Mutating an antibody against a sigma factor region 4 domain, step by step

The target is the RNA polymerase sigma factor 70 region 4 type 2 domain-containing protein from Arcobacter sp. FWKO B.

Target sequence: MAVLDITGAVASNIKILQGELKNEKELIEVLKKRLTKKEFKVFVAMEEGIDESKIADMVKMDEDGVAETYQTVIKKLNQEKLKQELTL

Starting antibody Fv, with heavy chain (HC) and light chain (LC) each numbered sequentially: VH: EVQLVQSGAEVKKPGESLKISCKGSGYDSRLYDIGWVRQMPGKGLEWMGVINVYTSFTRYSPSFQGQVTISADKSISTAYLQWSSLKASDTAMYYCARYPGYSLSSSKSDYETVWGKGTTVTVSS VL: QSVLTQPPSASGTPGQRVTISCSGSSSNVGDYYVYWYQQLPGTAPKLFIYRNNKRASGVPDRFSGSKSGTSASLAISGLRSEDEADYYCAAWDSSTGSGVFGTGTKVTVL

Folding the sequences together gives this model.
Amino acid sequence: MAVLDITGAVASNIKILQGELKNEKELIEVLKKRLTKKEFKVFVAMEEGIDESKIADMVKMDEDGVAETYQTVIKKLNQEKLKQELTL
Amino acid sequence: EVQLVQSGAEVKKPGESLKISCKGSGYDSRLYDIGWVRQMPGKGLEWMGVINVYTSFTRYSPSFQGQVTISADKSISTAYLQWSSLKASDTAMYYCARYPGYSLSSSKSDYETVWGKGTTVTVSS
Amino acid sequence: QSVLTQPPSASGTPGQRVTISCSGSSSNVGDYYVYWYQQLPGTAPKLFIYRNNKRASGVPDRFSGSKSGTSASLAISGLRSEDEADYYCAAWDSSTGSGVFGTGTKVTVL
Repeated sequence: MAVLDITGAVASNIKILQGELKNEKELIEVLKKRLTKKEFKVFVAMEEGIDESKIADMVKMDEDGVAETYQTVIKKLNQEKLKQELTL
Repeated sequence: EVQLVQSGAEVKKPGESLKISCKGSGYDSRLYDIGWVRQMPGKGLEWMGVINVYTSFTRYSPSFQGQVTISADKSISTAYLQWSSLKASDTAMYYCARYPGYSLSSSKSDYETVWGKGTTVTVSS
Repeated sequence: QSVLTQPPSASGTPGQRVTISCSGSSSNVGDYYVYWYQQLPGTAPKLFIYRNNKRASGVPDRFSGSKSGTSASLAISGLRSEDEADYYCAAWDSSTGSGVFGTGTKVTVL
């Protein structure tokens, strides 16, 4: 089973990251707590490079819904509150 | 501006070790993975593996798992490809490539892979 | 090792349209974005098409990509002598957890 570098994916989508991200296990726990189940699935699938049309089918949305969900995740990742929870 | 500078050509004998490098500059290493690609003389491109220089997260193609080591030194933005015991069949051009971090933001819409110029490795008796 | 199958060669005269196929499976071309690289003789590859059908910066609009099912295609319209190169498709492959390149197509301008 393919395993995404979730730490790298999070780091690459935060505009200003000060400090270091938590270890992978703790990072995933924070993400699952603060993202909806669909938001988490969309984020992981998008960062893995899965075709948007396939993601739409996987999460039972249209492609516009997938894109909107992904942008919501990116916005959340750049909020200071969440950044503080994601870092050591 | 964005550059990947690879170490110079190598001429080696079978059984010798080798570590070649790929130094990135002009970009934020958190945003990109560094991949290694082999091209044997007159042959096509082969995906070897990838590393995130920031996290050291590494993936290998099944064909190269256990055959090479991919590593990084984030303090100097450098990725490495390493053999403990070279074979004549390791004779090839080795490219490093910077893969974009994945995002829908307009600043990353190009998803452009930037390639180093390659390192020629010749392994012969 | 997984590989995406491409014709070994394709040719045309200046001004003609040339297409290059890329045959994969559901675990790669079917589920993942397809990328196309041009490699001029003696040089490193260069990204031409990303995410199935989007042109990289500076790539002429006569290059186009498409995908249907588990197959992808690169089309070059208005073929020019400078298009003579090797072309590779690429995708992620979930069955191996790795990237995979196509076998490569040499385009010759007659």

Every structure and every verdict on binding below came out of structure prediction; nothing was measured in a lab.

The first step was a single mutation in the third heavy-chain loop, CDR-H3: HC Ser109→Arg. When it went into the binder, predicted affinity for the target held about level. Ser109 had made no steady contact with the target. The arginine reached target Ser12 and formed a hydrogen bond, while HC Leu104, elsewhere in the same loop, lost its packing on target Met46. One modest polar contact gained and one nonpolar contact lost may roughly cancel. The starting design remained the incumbent.

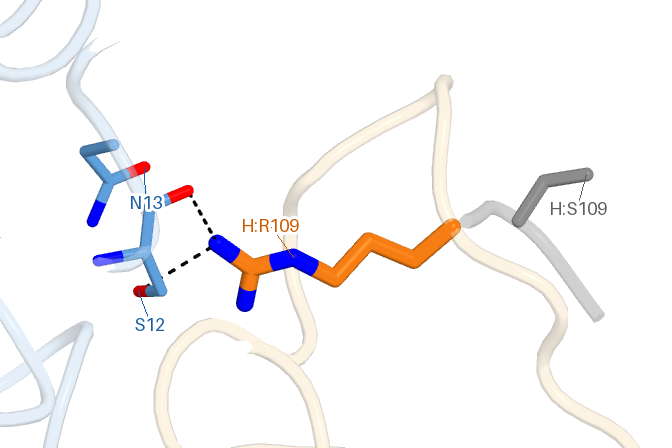
HC Ser109→Arg beside target Ser12 and Asn13, with the old side chain in gray, the new one in orange and the target's residues in blue. Here and below, any dashes link polar atoms that lie close in one sampled model; a bond that most other predictions lack is treated as absent in the text.

The next step paired HC Leu104→Met in CDR-H3 with LC Asp31→Glu in CDR-L1. Under these two mutations, modelled binding to the target was essentially unaffected. Methionine, another flexible nonpolar side chain, kept leucine's packing on target Met46 and Tyr70, and its backbone added a hydrogen bond to Tyr70. On the light chain, Asp31 had formed a salt bridge with target Lys54. Glu31 carried the same charge but lost that bridge, packing on target Ile50 instead, and kept the backbone pairing with target Asp51. The gains and losses may have offset each other. The incumbent stayed as it was.

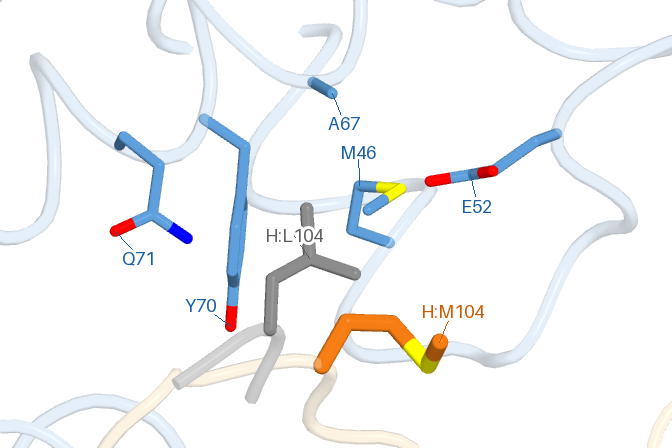
HC Leu104→Met, with target Met46, Glu52, Ala67, Tyr70 and Gln71 drawn.

Two light-chain loops changed together in the following step: LC Tyr32→Pro in CDR-L1 and LC Gly97→Gln in CDR-L3. The double variant, set against the incumbent, was predicted to be a far weaker binder of the target. Tyr32 had packed on target Gly49 and Ile50, whereas Gly97 had no steady contact. The model could not place the variant reliably on the target, so there are no new contacts to interpret. Proline restricts the backbone and lacks tyrosine's aromatic ring, which may have contributed, but the two mutations were never separated. Neither was kept.

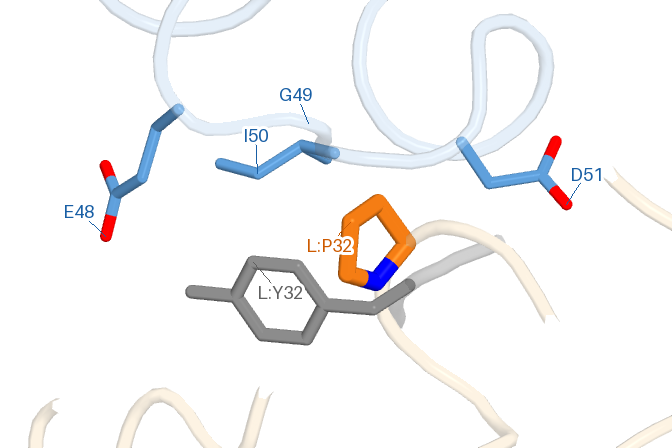
LC Tyr32→Pro, laid onto the earlier design's pose, near target Glu48, Gly49, Ile50 and Asp51.

Next came a single mutation in CDR-L1, LC Gly30→Asp. When it went into the binder, predicted affinity for the target rose. Glycine has no side chain to offer, and position 30 had made no steady contact. The aspartate formed a salt bridge with target Lys54. Opposite charges attract, and that is the likeliest reason for the gain, which came even though HC Leu104 lost its packing on target Met46. Because this was the only mutation, the credit is unusually clear. Asp30 was carried forward in the new incumbent.

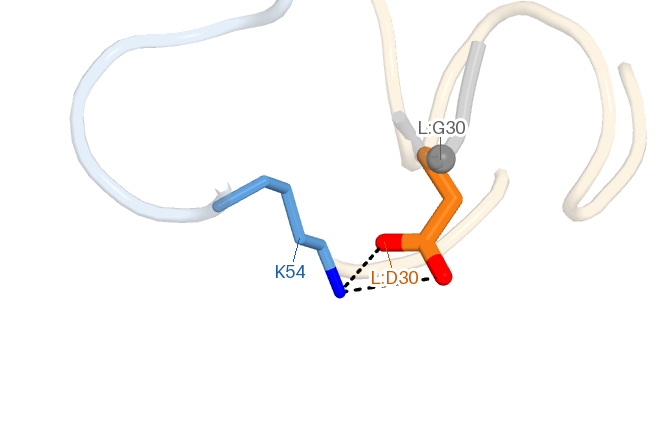
LC Gly30→Asp facing target Lys54.

Three heavy-chain mutations followed: HC Thr55→Lys and HC Phe57→Arg in CDR-H2, with HC Ser103→Lys in CDR-H3. Under this set, computed binding to the target was far worse. Thr55 had hydrogen-bonded to target Asp5 and packed on Asp5 and Thr7; Lys55 bonded only to the backbone of target Gly8. Arg57 still packed on Asp5 and added a salt bridge. Lys103 hydrogen-bonded to target Asn13 and the backbone of Ser12, where Ser103 had made only slight contact with target residues 47 to 49. Yet the whole pose moved, and HC Arg30 lost its bonds to the backbone of target Ala11 and Ile14. The new polar contacts probably did not repay that disruption. The incumbent survived, and no single lysine or arginine can be blamed.

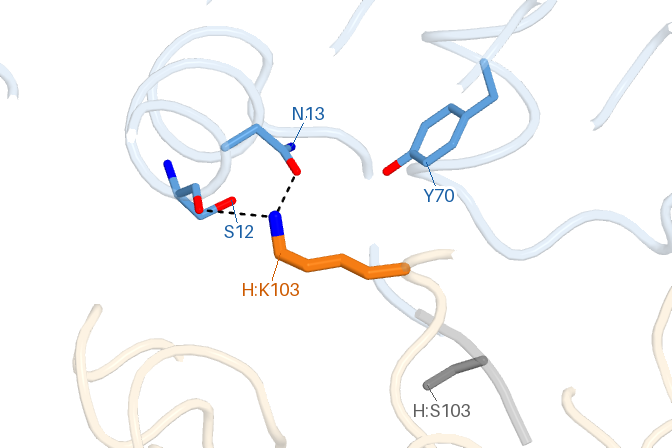
HC Ser103→Lys near target Ser12, Asn13 and Tyr70, with the old binder laid onto the new pose.

The next step tested one mutation in CDR-H3, HC Gly101→Arg. The variant, set against the incumbent, was predicted to be a roughly equivalent binder of the target. Gly101 had no steady contact. Arg101 packed on target Gly8, and HC Leu104 regained its packing on target Met46. These extra contacts did not translate into a predicted gain, and the contacts alone do not show why. The incumbent was unchanged.

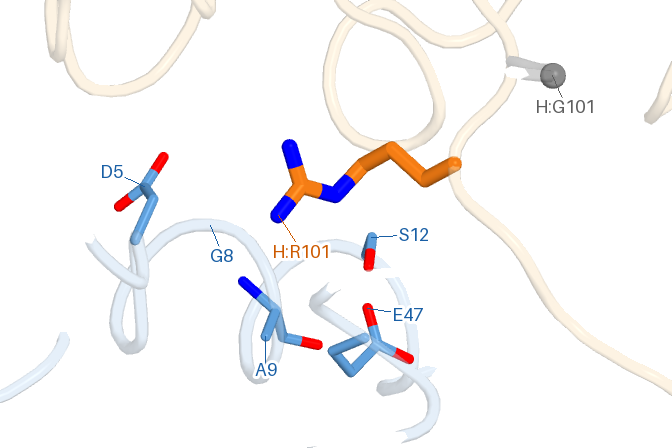
HC Gly101→Arg near target Asp5, Gly8, Ala9, Ser12 and Glu47, with the old binder laid onto the new pose.

Then three contact residues changed at once: HC Tyr54→Ser and HC Arg59→Ile in CDR-H2, and LC Tyr32→Asn in CDR-L1. When all three went into the binder, predicted affinity for the target fell sharply. Before the change, Tyr54 packed on target Ala11, Arg59 on target Val3, and Tyr32 on target Gly49 and Ile50. The variant could not be placed with confidence, so its replacement contacts are unknown. Losing two aromatic side chains together may have cost too much nonpolar surface, though the step does not show which mutation mattered most. All three were dropped.

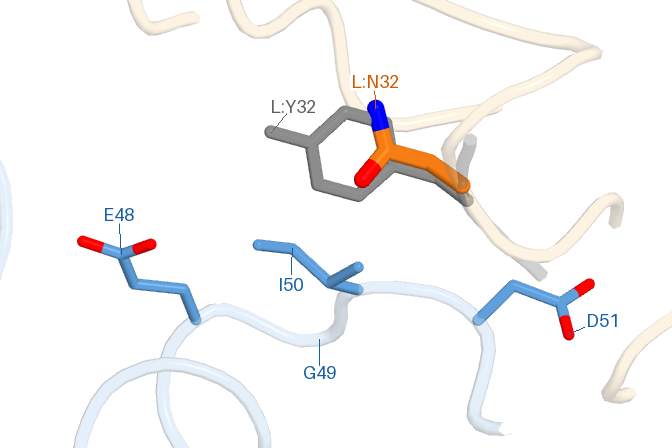
LC Tyr32→Asn near target Glu48, Gly49, Ile50 and Asp51.

A single CDR-L3 mutation came next, LC Ser94→Leu. Under it, modelled binding to the target was worse. Ser94 had made no steady contact, and Leu94 came only slightly within reach of target Met1. Two nonpolar side chains might be expected to get along, so the contacts do not explain this loss. It is a useful caution that adding a greasy residue near a greasy patch guarantees nothing. Ser94 stayed.

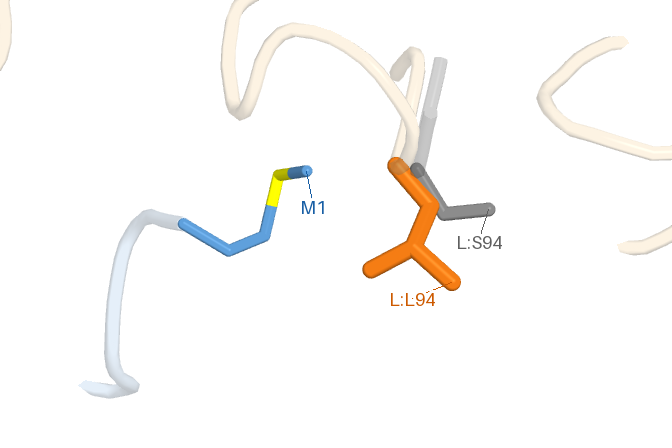
LC Ser94→Leu near target Met1.

The following step combined HC Gly101→Arg and HC Ser109→Arg in CDR-H3 with LC Asp31→Leu in CDR-L1. The triple variant, set against the incumbent, was predicted to be a stronger binder of the target. Arg101 packed on target Gly8 and hydrogen-bonded to the backbone of target Asp5, while Arg109 made no steady contact. Leu31 packed on target Ile50 and kept the backbone pairing with Asp51 that Asp31 had made. The pose shifted too: HC Leu104 packed on target Met46 and Tyr70, and LC Tyr32 hydrogen-bonded to target Glu48. Each arginine alone had earlier left the prediction level, so Leu31 or the combination may matter, but this step cannot separate them. All three mutations were carried forward in the new incumbent.

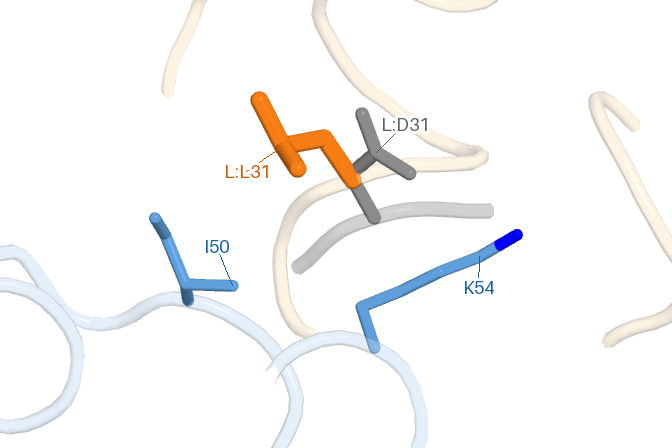
LC Asp31→Leu near target Ile50 and Lys54.

Next was a small change in CDR-H2, HC Thr55→Ser. When it went into the binder, predicted affinity for the target held about level. Serine kept threonine's hydroxyl group, and both of the original contacts survived: the hydrogen bond to target Asp5 and the packing on target Thr7. That conserved chemistry probably explains the tolerance, even though HC Leu104 lost its packing on target Met46 and Tyr70. Threonine remained in the incumbent.

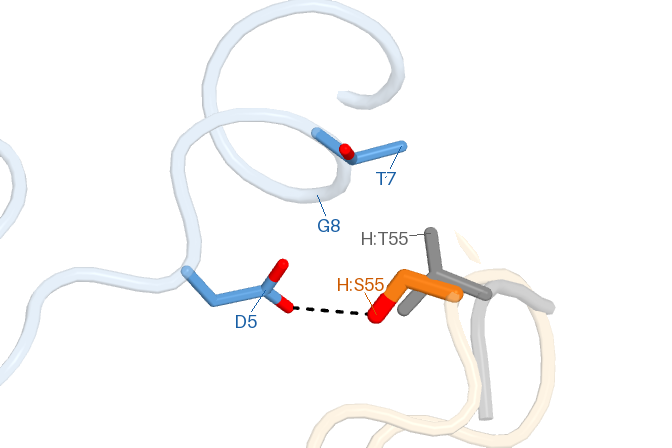
HC Thr55→Ser near target Asp5, Thr7 and Gly8.

The next step isolated a position seen twice before, with LC Tyr32→Gly in CDR-L1. Under this mutation, computed binding to the target was about the same. Tyr32 had packed on target Glu48, Gly49 and Ile50 and hydrogen-bonded to Glu48. Glycine kept only slight contact with Gly49 and Asp51, and HC Arg59 also lost a bond to the backbone of target Val3. The tyrosine's visible contacts therefore seem less decisive than they look, at least in this background. Tyr32 was nevertheless retained.

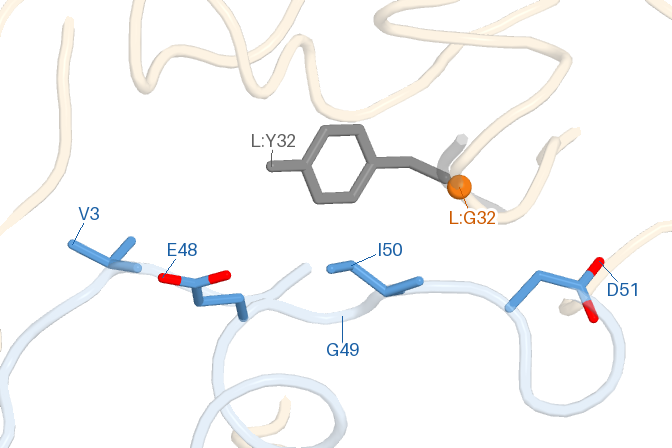
LC Tyr32→Gly near target Val3, Glu48, Gly49, Ile50 and Asp51.

Two mutations to leucine came next: HC Val53→Leu in CDR-H2 and LC Trp92→Leu in CDR-L3. The double variant, set against the incumbent, was predicted to be a stronger binder of the target. Neither original residue had made steady contact. Leu53 still made none, but Leu92 packed on target Met1, a match of two flexible nonpolar side chains that may have helped. Nearby, HC Trp47 and HC Val50 gained packing on target Val3, and HC Arg30 on target Ala11. The contacts point toward Leu92, but Leu53 could have acted indirectly, so the credit is shared. Both leucines entered the new incumbent.

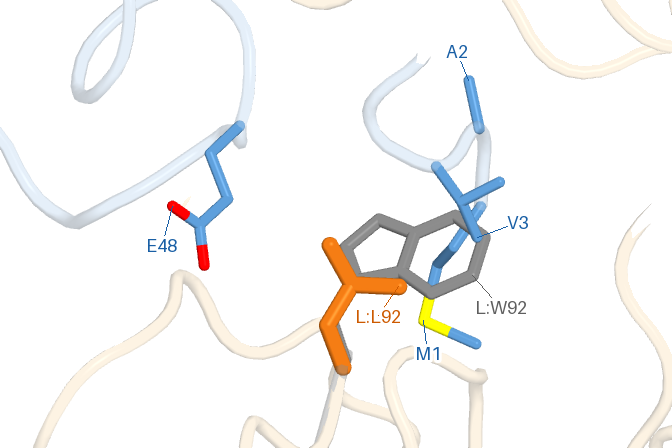
LC Trp92→Leu near target Met1, Ala2, Val3 and Glu48.

A single CDR-H1 mutation followed, HC Leu31→Tyr. When it went into the binder, predicted affinity for the target held about level. Both leucine and tyrosine packed on target Ser12, and HC Ser105 picked up a hydrogen bond to target Asn13. Target Ser12 is small and polar, so it may offer little for a larger aromatic side chain to exploit. Leu31 stayed in the incumbent.

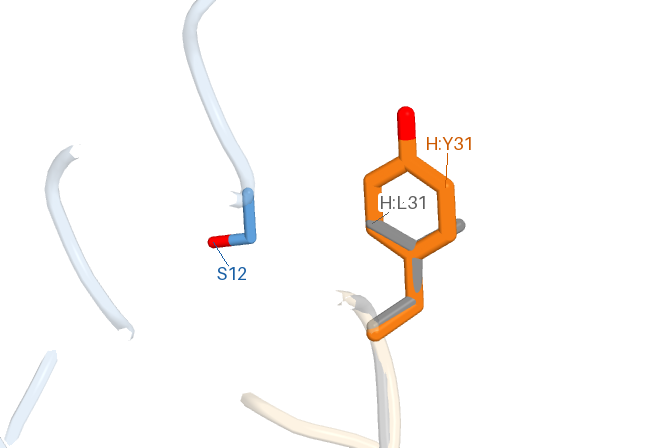
HC Leu31→Tyr near target Ser12.

Three aromatic positions changed in the next step: HC Phe57→Tyr in CDR-H2, HC Tyr99→Pro in CDR-H3 and LC Tyr35→Leu in CDR-L1. Under this set, modelled binding to the target was worse. Tyr57 kept packing on target Asp5 and exchanged its packing on Val3 for a hydrogen bond to Val3's backbone. The other two positions lost their contacts: Tyr99 had packed on target Met1 and Ala2, and Tyr35 on Met1. Losing that aromatic cover over the target's first residues may explain the drop, although the pose also shifted and HC Arg30 lost its contacts with Ala11 and Ile14. The incumbent kept all three original residues.

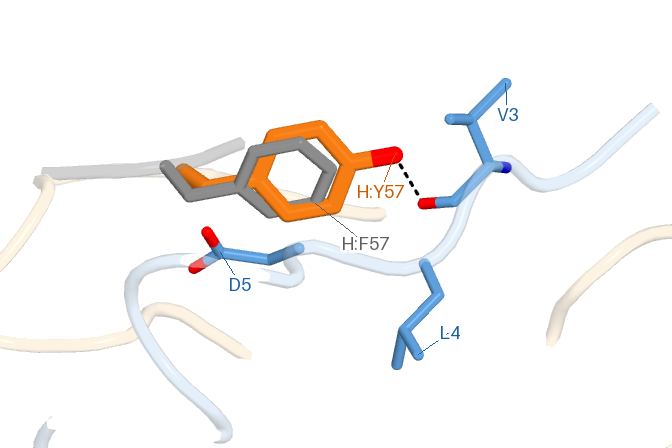
HC Phe57→Tyr near target Val3, Leu4 and Asp5.

The next trio was HC Asn52→Asp and HC Arg59→Pro in CDR-H2, with LC Arg51→Lys in CDR-L2. The triple variant, set against the incumbent, was predicted to be a roughly equivalent binder of the target. Asp52 placed a negative charge close to target Asp5, normally an unfavorable pairing. Pro59 kept the packing on target Val3 that Arg59 had made, and Lys51, like Arg51, only grazed target Glu52. LC Tyr33 gained a hydrogen bond to Glu52, which may have helped offset the charge clash. None of the three was adopted.

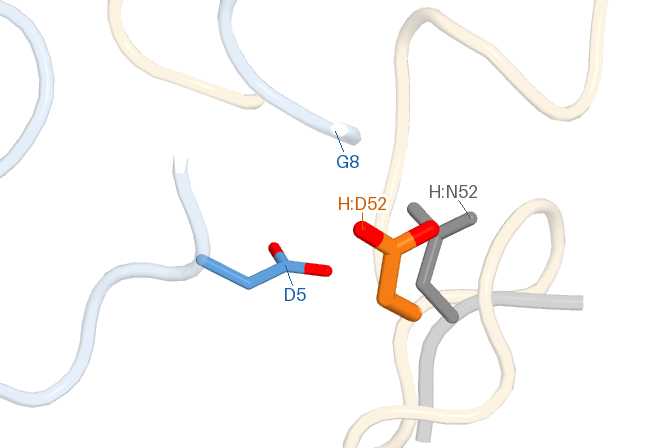
HC Asn52→Asp near target Asp5 and Gly8.

Next, HC Tyr102→Val in CDR-H3 was combined with LC Leu31→Ile and LC Tyr33→Gly in CDR-L1. When these went into the binder, predicted affinity for the target fell. Tyr102 had packed on target Met46 and Gly49 and hydrogen-bonded to Glu52; Val102 made only slight contacts. Ile31 kept its backbone pairing with target Asp51 but lost leucine's packing on Ile50. Gly33 lost tyrosine's packing on Ile50 and Asp51 and its bond to the backbone of Glu52, leaving one backbone hydrogen bond to Asp51. The shared loss of side-chain contact is a plausible cause, but not one that can be assigned to a single position. The incumbent was unchanged.

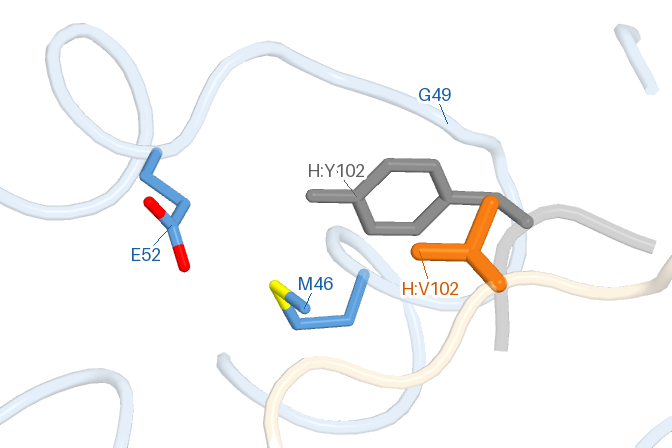
HC Tyr102→Val near target Met46, Gly49 and Glu52.

Another heavy-chain trio followed: HC Ser56→Gly and HC Phe57→Tyr in CDR-H2, and HC Tyr111→Glu in CDR-H3. Under these mutations, computed binding to the target was about the same. Positions 56 and 111 had no steady contact before or after. Tyr57 packed on target Val3 and Asp5 just as Phe57 had, probably because both side chains are aromatic. HC Arg30 lost its packing on target Ala11, without a visible penalty in the prediction. The incumbent again stood.

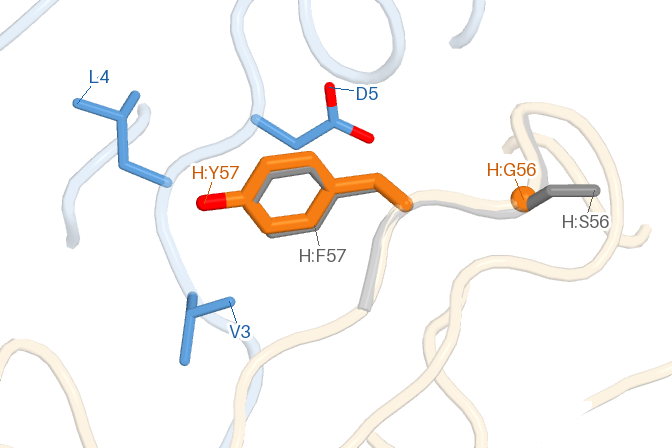
HC Phe57→Tyr and HC Ser56→Gly near target Val3, Leu4 and Asp5.

The last step returned to CDR-L1 with LC Leu31→Ile and LC Tyr33→Asn. The double variant, set against the incumbent, was predicted to be a weaker binder of the target. Ile31 again kept the backbone pairing with target Asp51 and lost the packing on Ile50. Asn33 gained hydrogen bonds to target Gly49 but gave up tyrosine's packing on Ile50 and Asp51 and its bond to the backbone of Glu52. Those polar gains may not have replaced the lost nonpolar contact. With HC Tyr102 intact this time, the light-chain pair was evidently enough for a predicted loss, though its two halves remain unseparated.

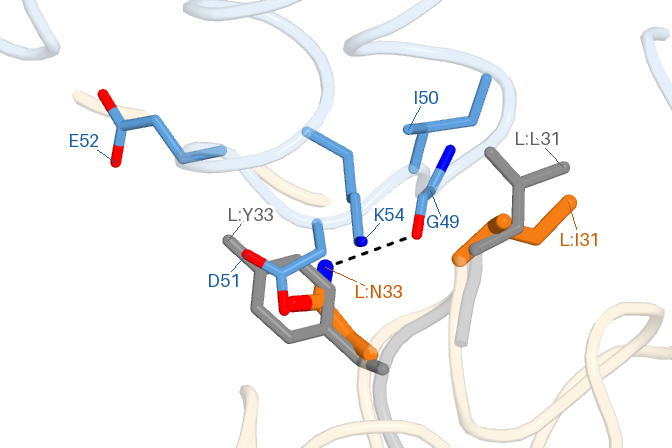
LC Tyr33→Asn and LC Leu31→Ile near target Gly49, Ile50, Asp51, Glu52 and Lys54.

The overall best was therefore the design carrying LC Gly30→Asp, LC Asp31→Leu, LC Trp92→Leu, HC Val53→Leu, HC Gly101→Arg and HC Ser109→Arg. It was predicted to bind far better than the starting antibody, and its modelled pose was confident.

Final antibody Fv, HC and LC: VH: EVQLVQSGAEVKKPGESLKISCKGSGYDSRLYDIGWVRQMPGKGLEWMGVINLYTSFTRYSPSFQGQVTISADKSISTAYLQWSSLKASDTAMYYCARYPRYSLSSSKRDYETVWGKGTTVTVSS VL: QSVLTQPPSASGTPGQRVTISCSGSSSNVDLYYVYWYQQLPGTAPKLFIYRNNKRASGVPDRFSGSKSGTSASLAISGLRSEDEADYYCAALDSSTGSGVFGTGTKVTVL

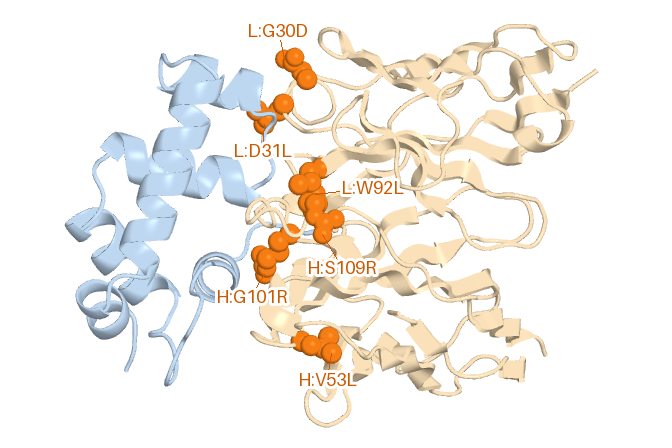
The whole final complex, with the target pale blue, the binder pale orange and the side chains that differ from the start shown as orange spheres.

What this target wants from a binder, according to the predictions, is a mixture of matched charge and well-placed nonpolar surface. The clearest lesson is an acidic side chain at LC 30 to meet target Lys54: Asp30 improved the prediction on its own. Around target Ile50, the predictions favor leucine at LC 31 and tyrosine at LC 33. Both steps that replaced this pair lost ground, though neither position was tested alone. LC Tyr32 is more forgiving, since glycine there held level; proline and asparagine appeared only in combinations that failed badly.

At the target's first residues, the favored surface is nonpolar and aromatic: LC Leu92 and LC Tyr35 against Met1, and HC Tyr99 against Met1 and Ala2. The evidence comes from combined mutations, and leucine at LC 94 was predicted to hurt, so placement matters as much as greasiness. Beside Val3 and Asp5, HC 57 suits an aromatic residue, with tyrosine tolerated in one combination. HC 55 favors a small hydroxyl side chain, threonine or serine, to bond with Asp5. HC Arg101 also reaches Asp5 in the final model, although arginine there brought no gain by itself.

The predictions advise against filling CDR-H2 and CDR-H3 with several positive charges at once, even facing an acidic target, and against removing several aromatic contacts together. HC Tyr54 on Ala11 and HC Tyr102 on Met46, Gly49 and Glu52 are best kept as a precaution, because their replacements were tried only in losing combinations. A new contact is a reason to test a mutation, not proof that it will help.